# Shaping a minibinder against a BadM/Rrf2 family regulator

The target is a BadM/Rrf2 family transcriptional regulator from Commensalibacter.

Target sequence: MQISLYTDYALRVLVYLSIHQNRLSSINEIATCYDISQNHLMKVVHHLGKADLISTVRGRKGGLQLSRPPSEITLGSIVRHTEDTEQPIKCGKCIIKEACAIKTIIHKAFDAFYNVLDQYTLDCILQDYDKLEVLLTTIRPQHIDCKTTFS

Starting binder sequence: GLSEAEKREADRKAERLLRVSRRQFRDLRKQLREALEDGDEELKRAVLKMGRNIYEQNKDLFRKAMRKYPGRRKLREGFEAMERLYEEFERLQ

The two are predicted to dock like this:
Amino acid sequence: MQISLYTDYALRVLVYLSIHQNRLSSINEIATCYDISQNHLMKVVHHLGKADLISTVRGRKGGLQLSRPPSEITLGSIVRHTEDTEQPIKCGKCIIKEACAIKTIIHKAFDAFYNVLDQYTLDCILQDYDKLEVLLTTIRPQHIDCKTTFS
Amino acid sequence: GLSEAEKREADRKAERLLRVSRRQFRDLRKQLREALEDGDEELKRAVLKMGRNIYEQNKDLFRKAMRKYPGRRKLREGFEAMERLYEEFERLQ
């Protein structure tokens, strides 16, 4: 299973804001940092705002900020907002629908996936804060690695 | 008791957490002063929200470190210094 480009962009926005919690950040600066289309990022930002994961402040000195501390934002909550999890498999016109266990099995697998993600909060990136800040303030960070929180 | 390596790790952690906190609240105080001078209530609310979120995050980070390295003086002093930074920030309004 591969996460969507939309989820990837959403995670990048949230990571960026987690590093720069002490100021508002513009869509332009985030787009420039990651080399992402501003138009695509605007769509992501709009959705994150509707999900109450970020807040937007209007005006010349405005920008984006996290709605809550990174320690209160689980990775599972982010991915649920950015991936369609209501119907991971569509059985509407399937002739074996009433006798098929595949839907139930797939739902269980997705539950396990989200159960793992719910054990981690966005603040996992703060373990190497100085290194991430340098990468995000120079140019185009290549990767964000949260695996150190897992060990 | 903590090993000598663990004591050094705890001290490095305390210094890093406090250094980051000092930088964060320095930037927040500047922004809050600007919002107050400009009478920009939306920006003021946003900056106050940043301060609260950063305080809660830093508090969690210090508490986790103090649980991992119990009794380490530099961690307690760093936490207390971080709390003073937040109090000074809150007093600007």

All structures here, and every verdict on whether a substitution strengthens, weakens or maintains binding, come from computation rather than measurement.

## Around the target's Gln65 and Asn22

The first candidate carries Ala46Leu in the binder's second helix, and it is predicted to bind more weakly than the starting design, which remains the reference until a candidate betters it. Ala46 makes a backbone hydrogen bond to the target's Gln65. Leucine instead rests against target Leu24, and the binder shifts: its first helix gains contacts with target Asp130 and Glu133, while its second loses contacts with Ser55, Val57 and Arg68. The original pose probably has too little room for leucine here.

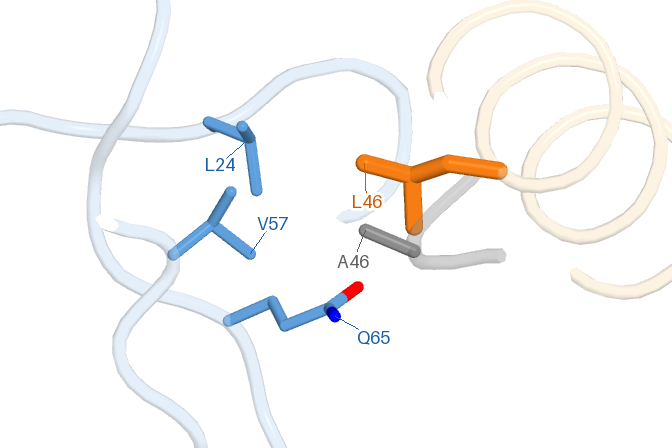
Ala46Leu, with the old side chain in gray, the new one in orange, and target residues Leu24, Val57 and Gln65 in blue. Throughout, dashed lines are the polar contacts of just the one model drawn; the discussion ignores those that don't recur across predictions.

In the first helix, Gln24Leu leaves predicted binding about the same. Glutamine and leucine both lie against the target's Asn22, which suggests that this contact does not depend on the glutamine amide. The reference keeps Gln24.

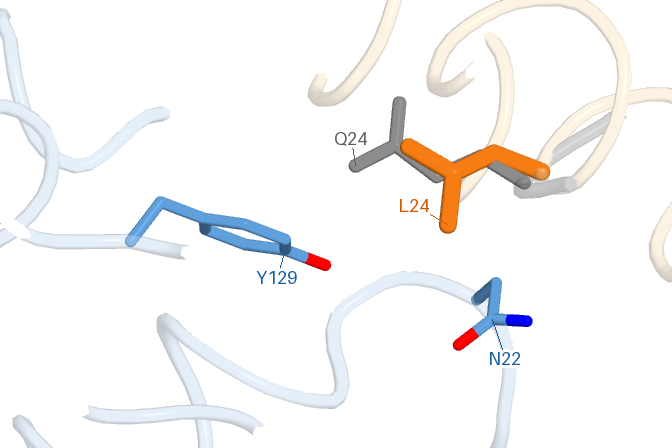
Gln24Leu with target Asn22 and Tyr129.

Met50Arg and Asn53Ile, made together in the second helix, are predicted to destabilize the complex severely. In the reference, Met50 lies across the target loop of Asn22, Arg23 and Leu24, and Asn53 meets target Arg68 and Pro69. The candidate has no reliable placement, so its contacts cannot be read. A positive charge beside target Arg23 could be costly, as could losing the small polar side chain at 53, but the effects cannot be separated.

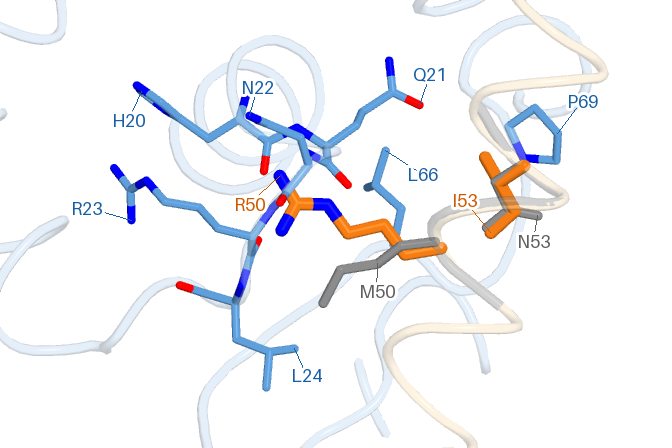
Met50Arg and Asn53Ile laid onto the reference pose, with target residues including Asn22, Arg23, Leu24 and Pro69.

With Ala46Glu, predicted binding is far weaker. Where alanine allowed a backbone hydrogen bond to target Gln65, glutamate leaves the binder without a trustworthy pose. A hydrophobic and a charged replacement have now both done worse, so size is the likely common problem, perhaps compounded here by burying a carboxylate.

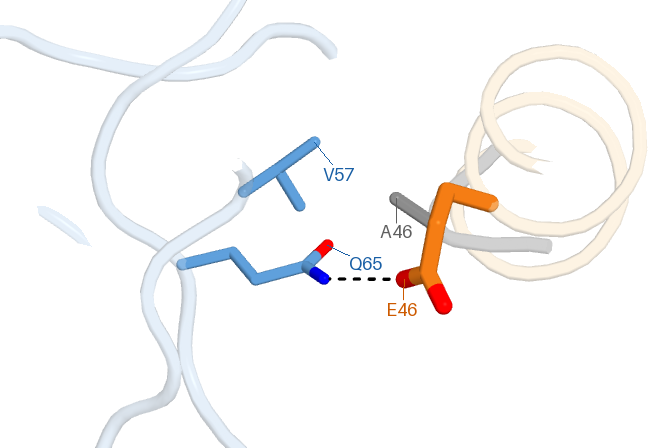
Ala46Glu with target Val57 and Gln65.

The first-helix pair Arg19Lys and Asp27Thr is predicted to impair binding. Neither residue at 19 keeps a lasting contact with the target. Thr27 hydrogen-bonds to target Asn22 as aspartate did and also leans against it, but elsewhere the binder's Gln57 loses its hydrogen bond to the backbone of target Ser71. The local contacts do not explain the decline, and neither substitution can be blamed alone.

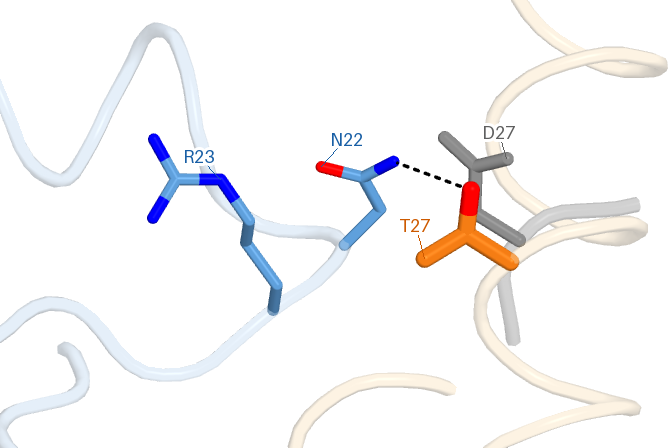
Asp27Thr with target Asn22 and Arg23.

One turn along the helix, Gln31Leu also gives weaker predicted binding. Gln31 hydrogen-bonds to the backbone of target Asn22, whereas leucine only grazes Asn22 and Arg23. Farther off, the binder's Arg16 reaches target Asp130, and its Gln57 trades the bond to the target's Ser71 backbone for one to Gln21. An exposed loop backbone offers polar groups that leucine cannot satisfy, which plausibly accounts for the loss.

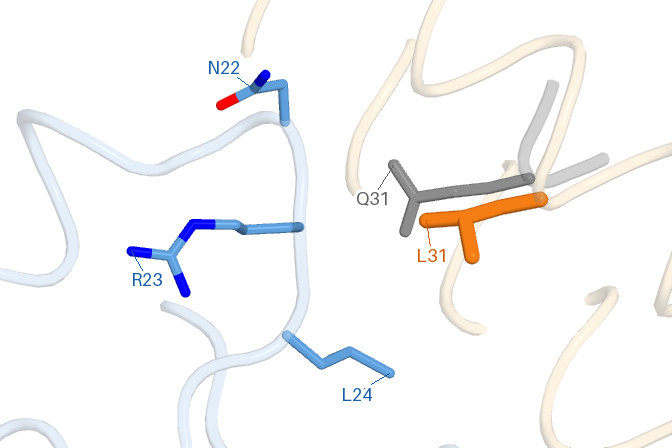
Gln31Leu with target Asn22, Arg23 and Leu24.

## Along the binder's second helix

Glu56Arg is predicted to improve binding, and this candidate becomes the reference. Glu56 lies against the target's Pro69; arginine preserves that contact and adds a salt bridge to target Glu72. The charge reversal seems well suited to this loop, since the hydrocarbon stem of arginine can cover the proline while its positive tip reaches an acid that glutamate would repel.

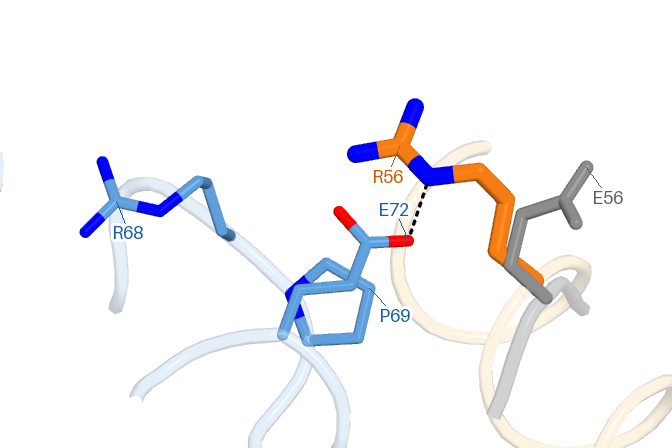
Glu56Arg with target Arg68, Pro69 and Glu72.

On that background, combining Ala46Leu with Met50Asn makes predicted binding much weaker. No dependable pose remains to show what becomes of the bond from Ala46 to target Gln65, or of the contact between Met50 and the target's Asn22 to Leu24 loop. Ala46Leu alone did less harm in the starting design, which hints that a short, polar asparagine at 50 adds a cost of its own.

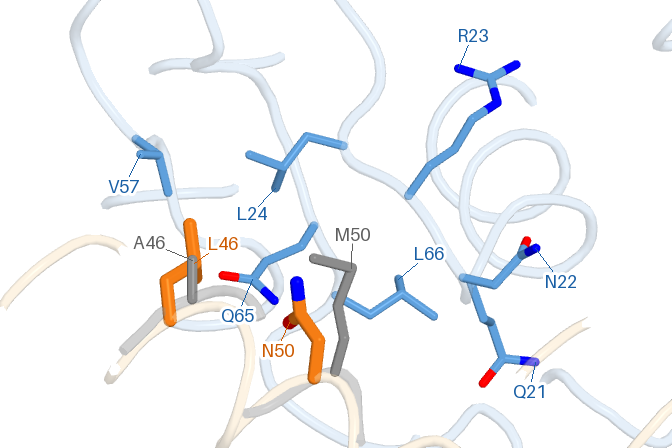
Ala46Leu and Met50Asn laid onto the reference pose, with target residues including Asn22, Leu24, Val57 and Gln65.

Near the beginning of the helix, Glu42Tyr has no appreciable effect on predicted binding and is not carried forward. In the current reference, Glu42 rests on target Val57 and hydrogen-bonds to the backbone of Arg58. Tyrosine merely brushes both, while the binder's Ala46 gains contact with Val57, possibly making up the difference.

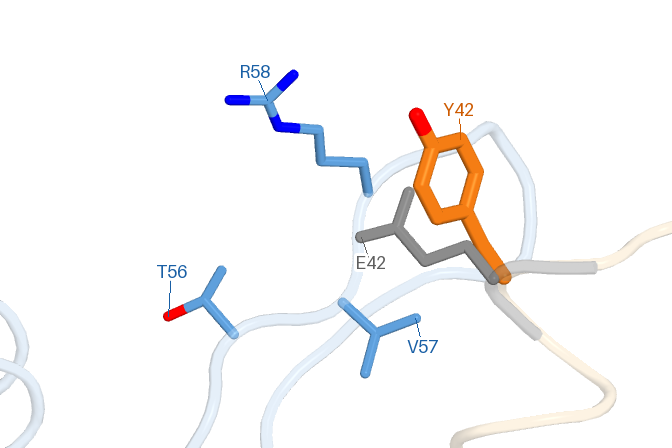
Glu42Tyr with target Thr56, Val57 and Arg58.

At the same position, Glu42Met is predicted to destabilize the complex. Methionine lies against target Arg58, without glutamate's backbone hydrogen bond or its contact with Val57. Tyrosine gave up the hydrogen bond at no evident cost, so that loss is an incomplete explanation. The difference may be that nothing here restores the contact with Val57.

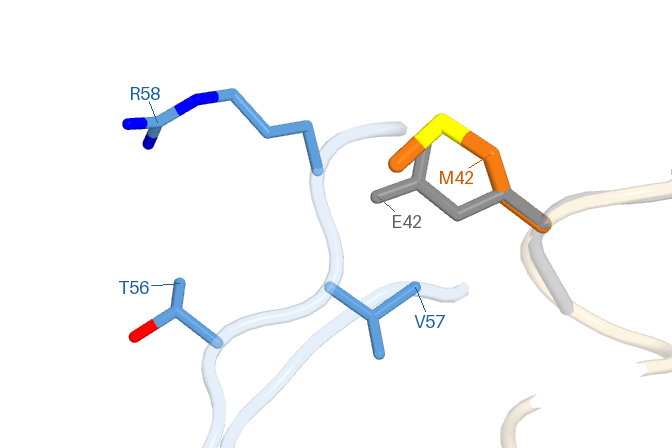
Glu42Met with target Thr56, Val57 and Arg58.

Predicted binding falls sharply when Glu42Trp is paired with Met50Thr. The reference uses these positions to hold target Val57 and Arg58 and the loop around Arg23, and the candidate cannot be placed with any certainty. Threonine is shorter than methionine and less comfortable in a helix, while tryptophan adds considerable bulk; either could contribute. Every candidate lacking Met50 has lost a well-defined pose, though each also carries a second substitution.

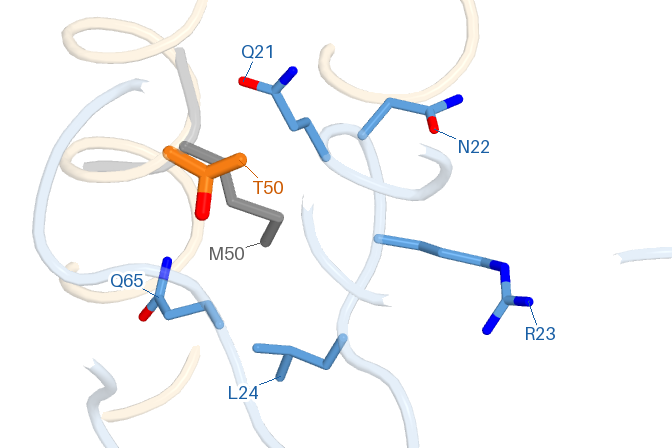
Met50Thr laid onto the reference pose, with target Gln21, Asn22, Arg23, Leu24 and Gln65.

## Facing the target's Leu126 and Tyr129

Val20Leu and Glu37Arg, both in the first helix, are together predicted to stabilize the complex, and both pass into the new reference. Val20 has no persistent partner, but the longer leucine reaches target Tyr129, whose aromatic ring is a natural surface for an aliphatic side chain. Position 37 makes no stable contact before or after. The binder's Ala46 and Gln57 also settle against target Val57 and Leu126, respectively. Leu20 offers the more visible explanation, although an effect of the charge reversal at 37 cannot be excluded.

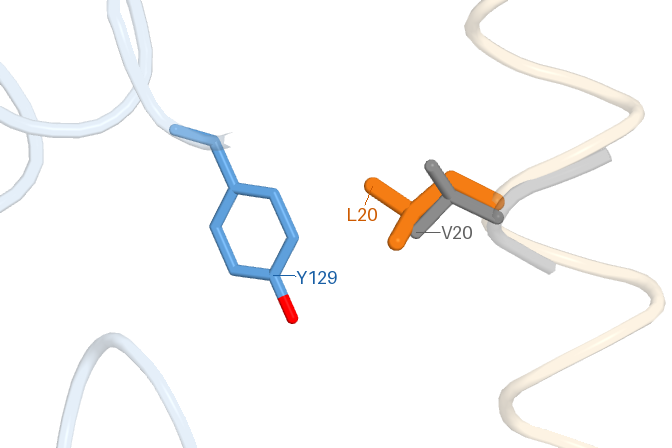
Val20Leu with target Tyr129.

Gln57Lys, in the second helix, is predicted to impair binding severely. Gln57 fits among target Pro70, Ser71 and Leu126, hydrogen-bonding to both the backbone and the side chain of Ser71. With lysine, no convincing pose emerges. A neutral amide can both donate and accept hydrogen bonds, whereas lysine's charged tip only donates, so this niche probably depends on glutamine's shape and bonding pattern.

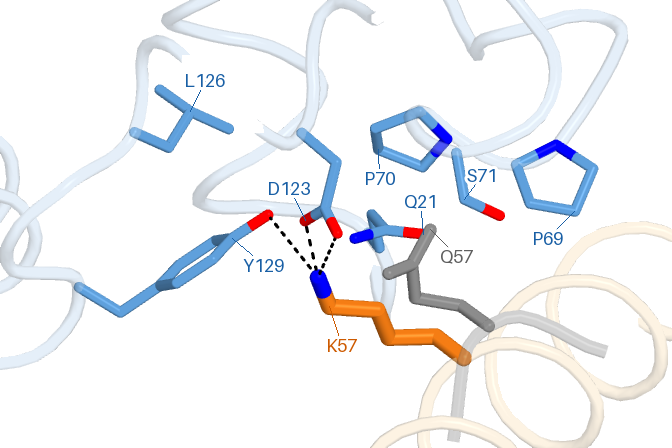
Gln57Lys with target residues including Pro70, Ser71, Asp123 and Leu126.

## Across the target's strands

Shortening a second-helix side chain with Lys49Thr weakens predicted binding. Lys49 hydrogen-bonds to target Ser55 and runs alongside Ser67. Threonine makes only glancing contact with target Gln65, and the binder's Gln57 comes away from target Leu126. Threonine can form hydrogen bonds, but it apparently lacks the reach to make this one.

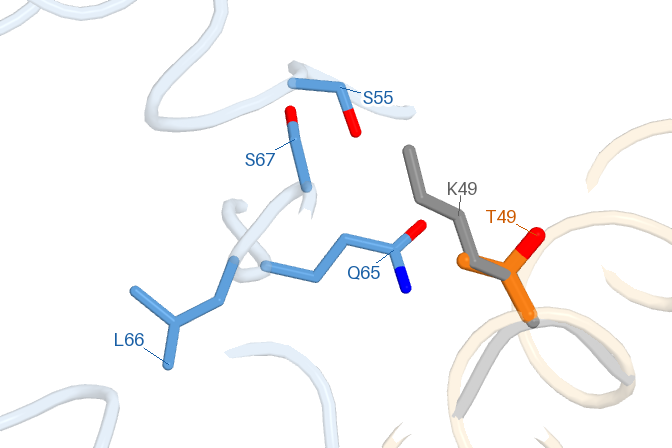
Lys49Thr with target Ser55, Gln65, Leu66 and Ser67.

For the candidate with Gln31Ala and Lys49Met, predicted binding is far weaker. Alanine gives up the hydrogen bond to the backbone of target Asn22, and methionine lies on target Gln65 in place of lysine's contacts with Ser55 and Ser67. The binder's Met50 also meets Gln65, while its Ala46 and Gln57 lose touch with target Val57 and Leu126. The added packing does not seem to repay the loss of polar contacts on both helices, though each substitution's share is unknown.

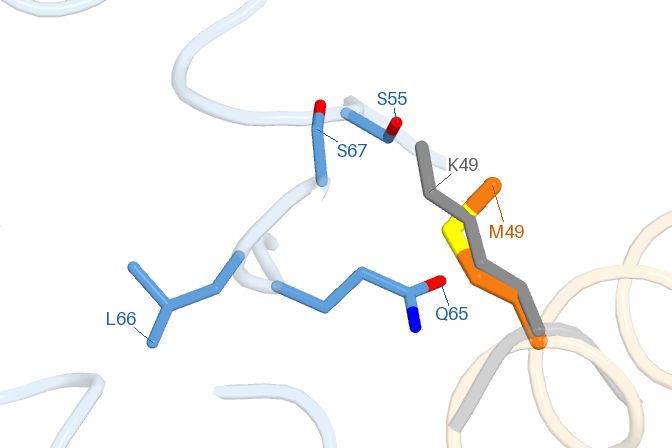
Lys49Met with target Ser55, Gln65, Leu66 and Ser67.

Glu42Trp together with Lys49Gln is predicted to destabilize the complex greatly. Tryptophan only skims target Val57 and Arg58, losing the hydrogen bond that glutamate made to the Arg58 backbone. Gln49 bonds to the backbone of target Ser67 but does not keep lysine's bond to Ser55. That missing bond is common to all the replacements at 49, which suggests it matters, although here tryptophan may also be responsible.

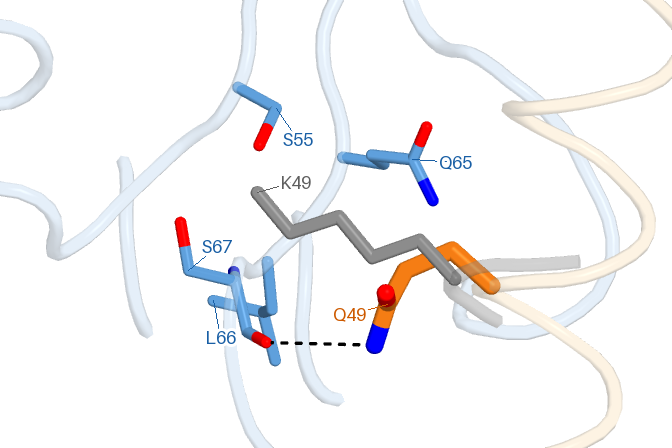
Lys49Gln with target Ser55, Gln65, Leu66 and Ser67.

## Beside the target's Ser71 and Asp123

With Asp60Tyr, farther along the second helix, predicted binding is stronger, and the candidate becomes the reference. Asp60 touches target Ser71 but puts its negative charge close to target Asp123. Tyrosine keeps the Ser71 contact with a neutral side chain, so relief of repulsion is the likeliest explanation. The gain comes even though the binder's Lys64 loses its salt bridge to Asp123 and its Gln57 no longer lies against target Leu126.

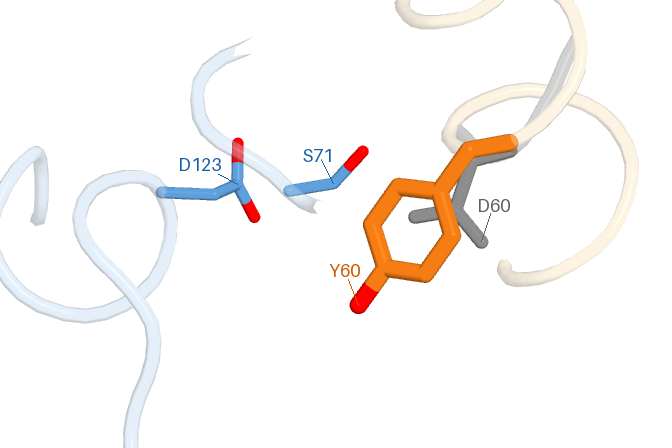
Asp60Tyr with target Ser71 and Asp123.

## The whole interface

The best design of the series carries Val20Leu, Glu37Arg, Glu56Arg and Asp60Tyr. Its predicted binding is far stronger than that of the starting design, and its interface is modelled with confidence.

Final binder sequence: GLSEAEKREADRKAERLLRLSRRQFRDLRKQLREALRDGDEELKRAVLKMGRNIYRQNKYLFRKAMRKYPGRRKLREGFEAMERLYEEFERLQ

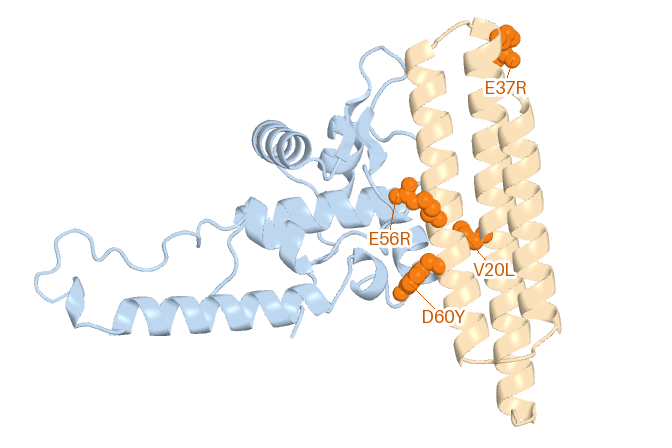
The final complex, with the target in pale blue, the binder in pale orange, and the side chains that differ from the start as orange spheres.

The predictions favor a binder that surrounds the target's Asn22 loop with two helices. From the first, Gln24, Asp27, Leu28 and Gln31 meet the loop, and from the second, Met50 and Ile54. Position 31 does better with an amide that can bond to the target backbone, whereas 24 accepts leucine as readily as glutamine. A flexible, hydrophobic methionine appears to be the safest choice at 50, although the evidence comes only from paired substitutions.

Against the target's strands, the preference is for a small alanine at binder position 46 and a long lysine at 49 that reaches target Ser55. Position 42 takes glutamate or tyrosine about equally well and does worse with methionine. Along the target's Pro69 to Glu72 loop, the predictions favor arginine at 56 to pair with Glu72, glutamine at 57 to bond with Ser71, and neutral tyrosine at 60. On the first helix, leucine at 20, favored in combination with Arg37, reaches target Tyr129, while the binder's Arg16 and Arg23 form salt bridges with target Asp130 and Glu133.

The same predictions argue against bulk at binder position 46, lysine at 57, acidic side chains facing target Glu72 or Asp123, and trading the hydrogen bonds at 31 and 49 for hydrophobic contact.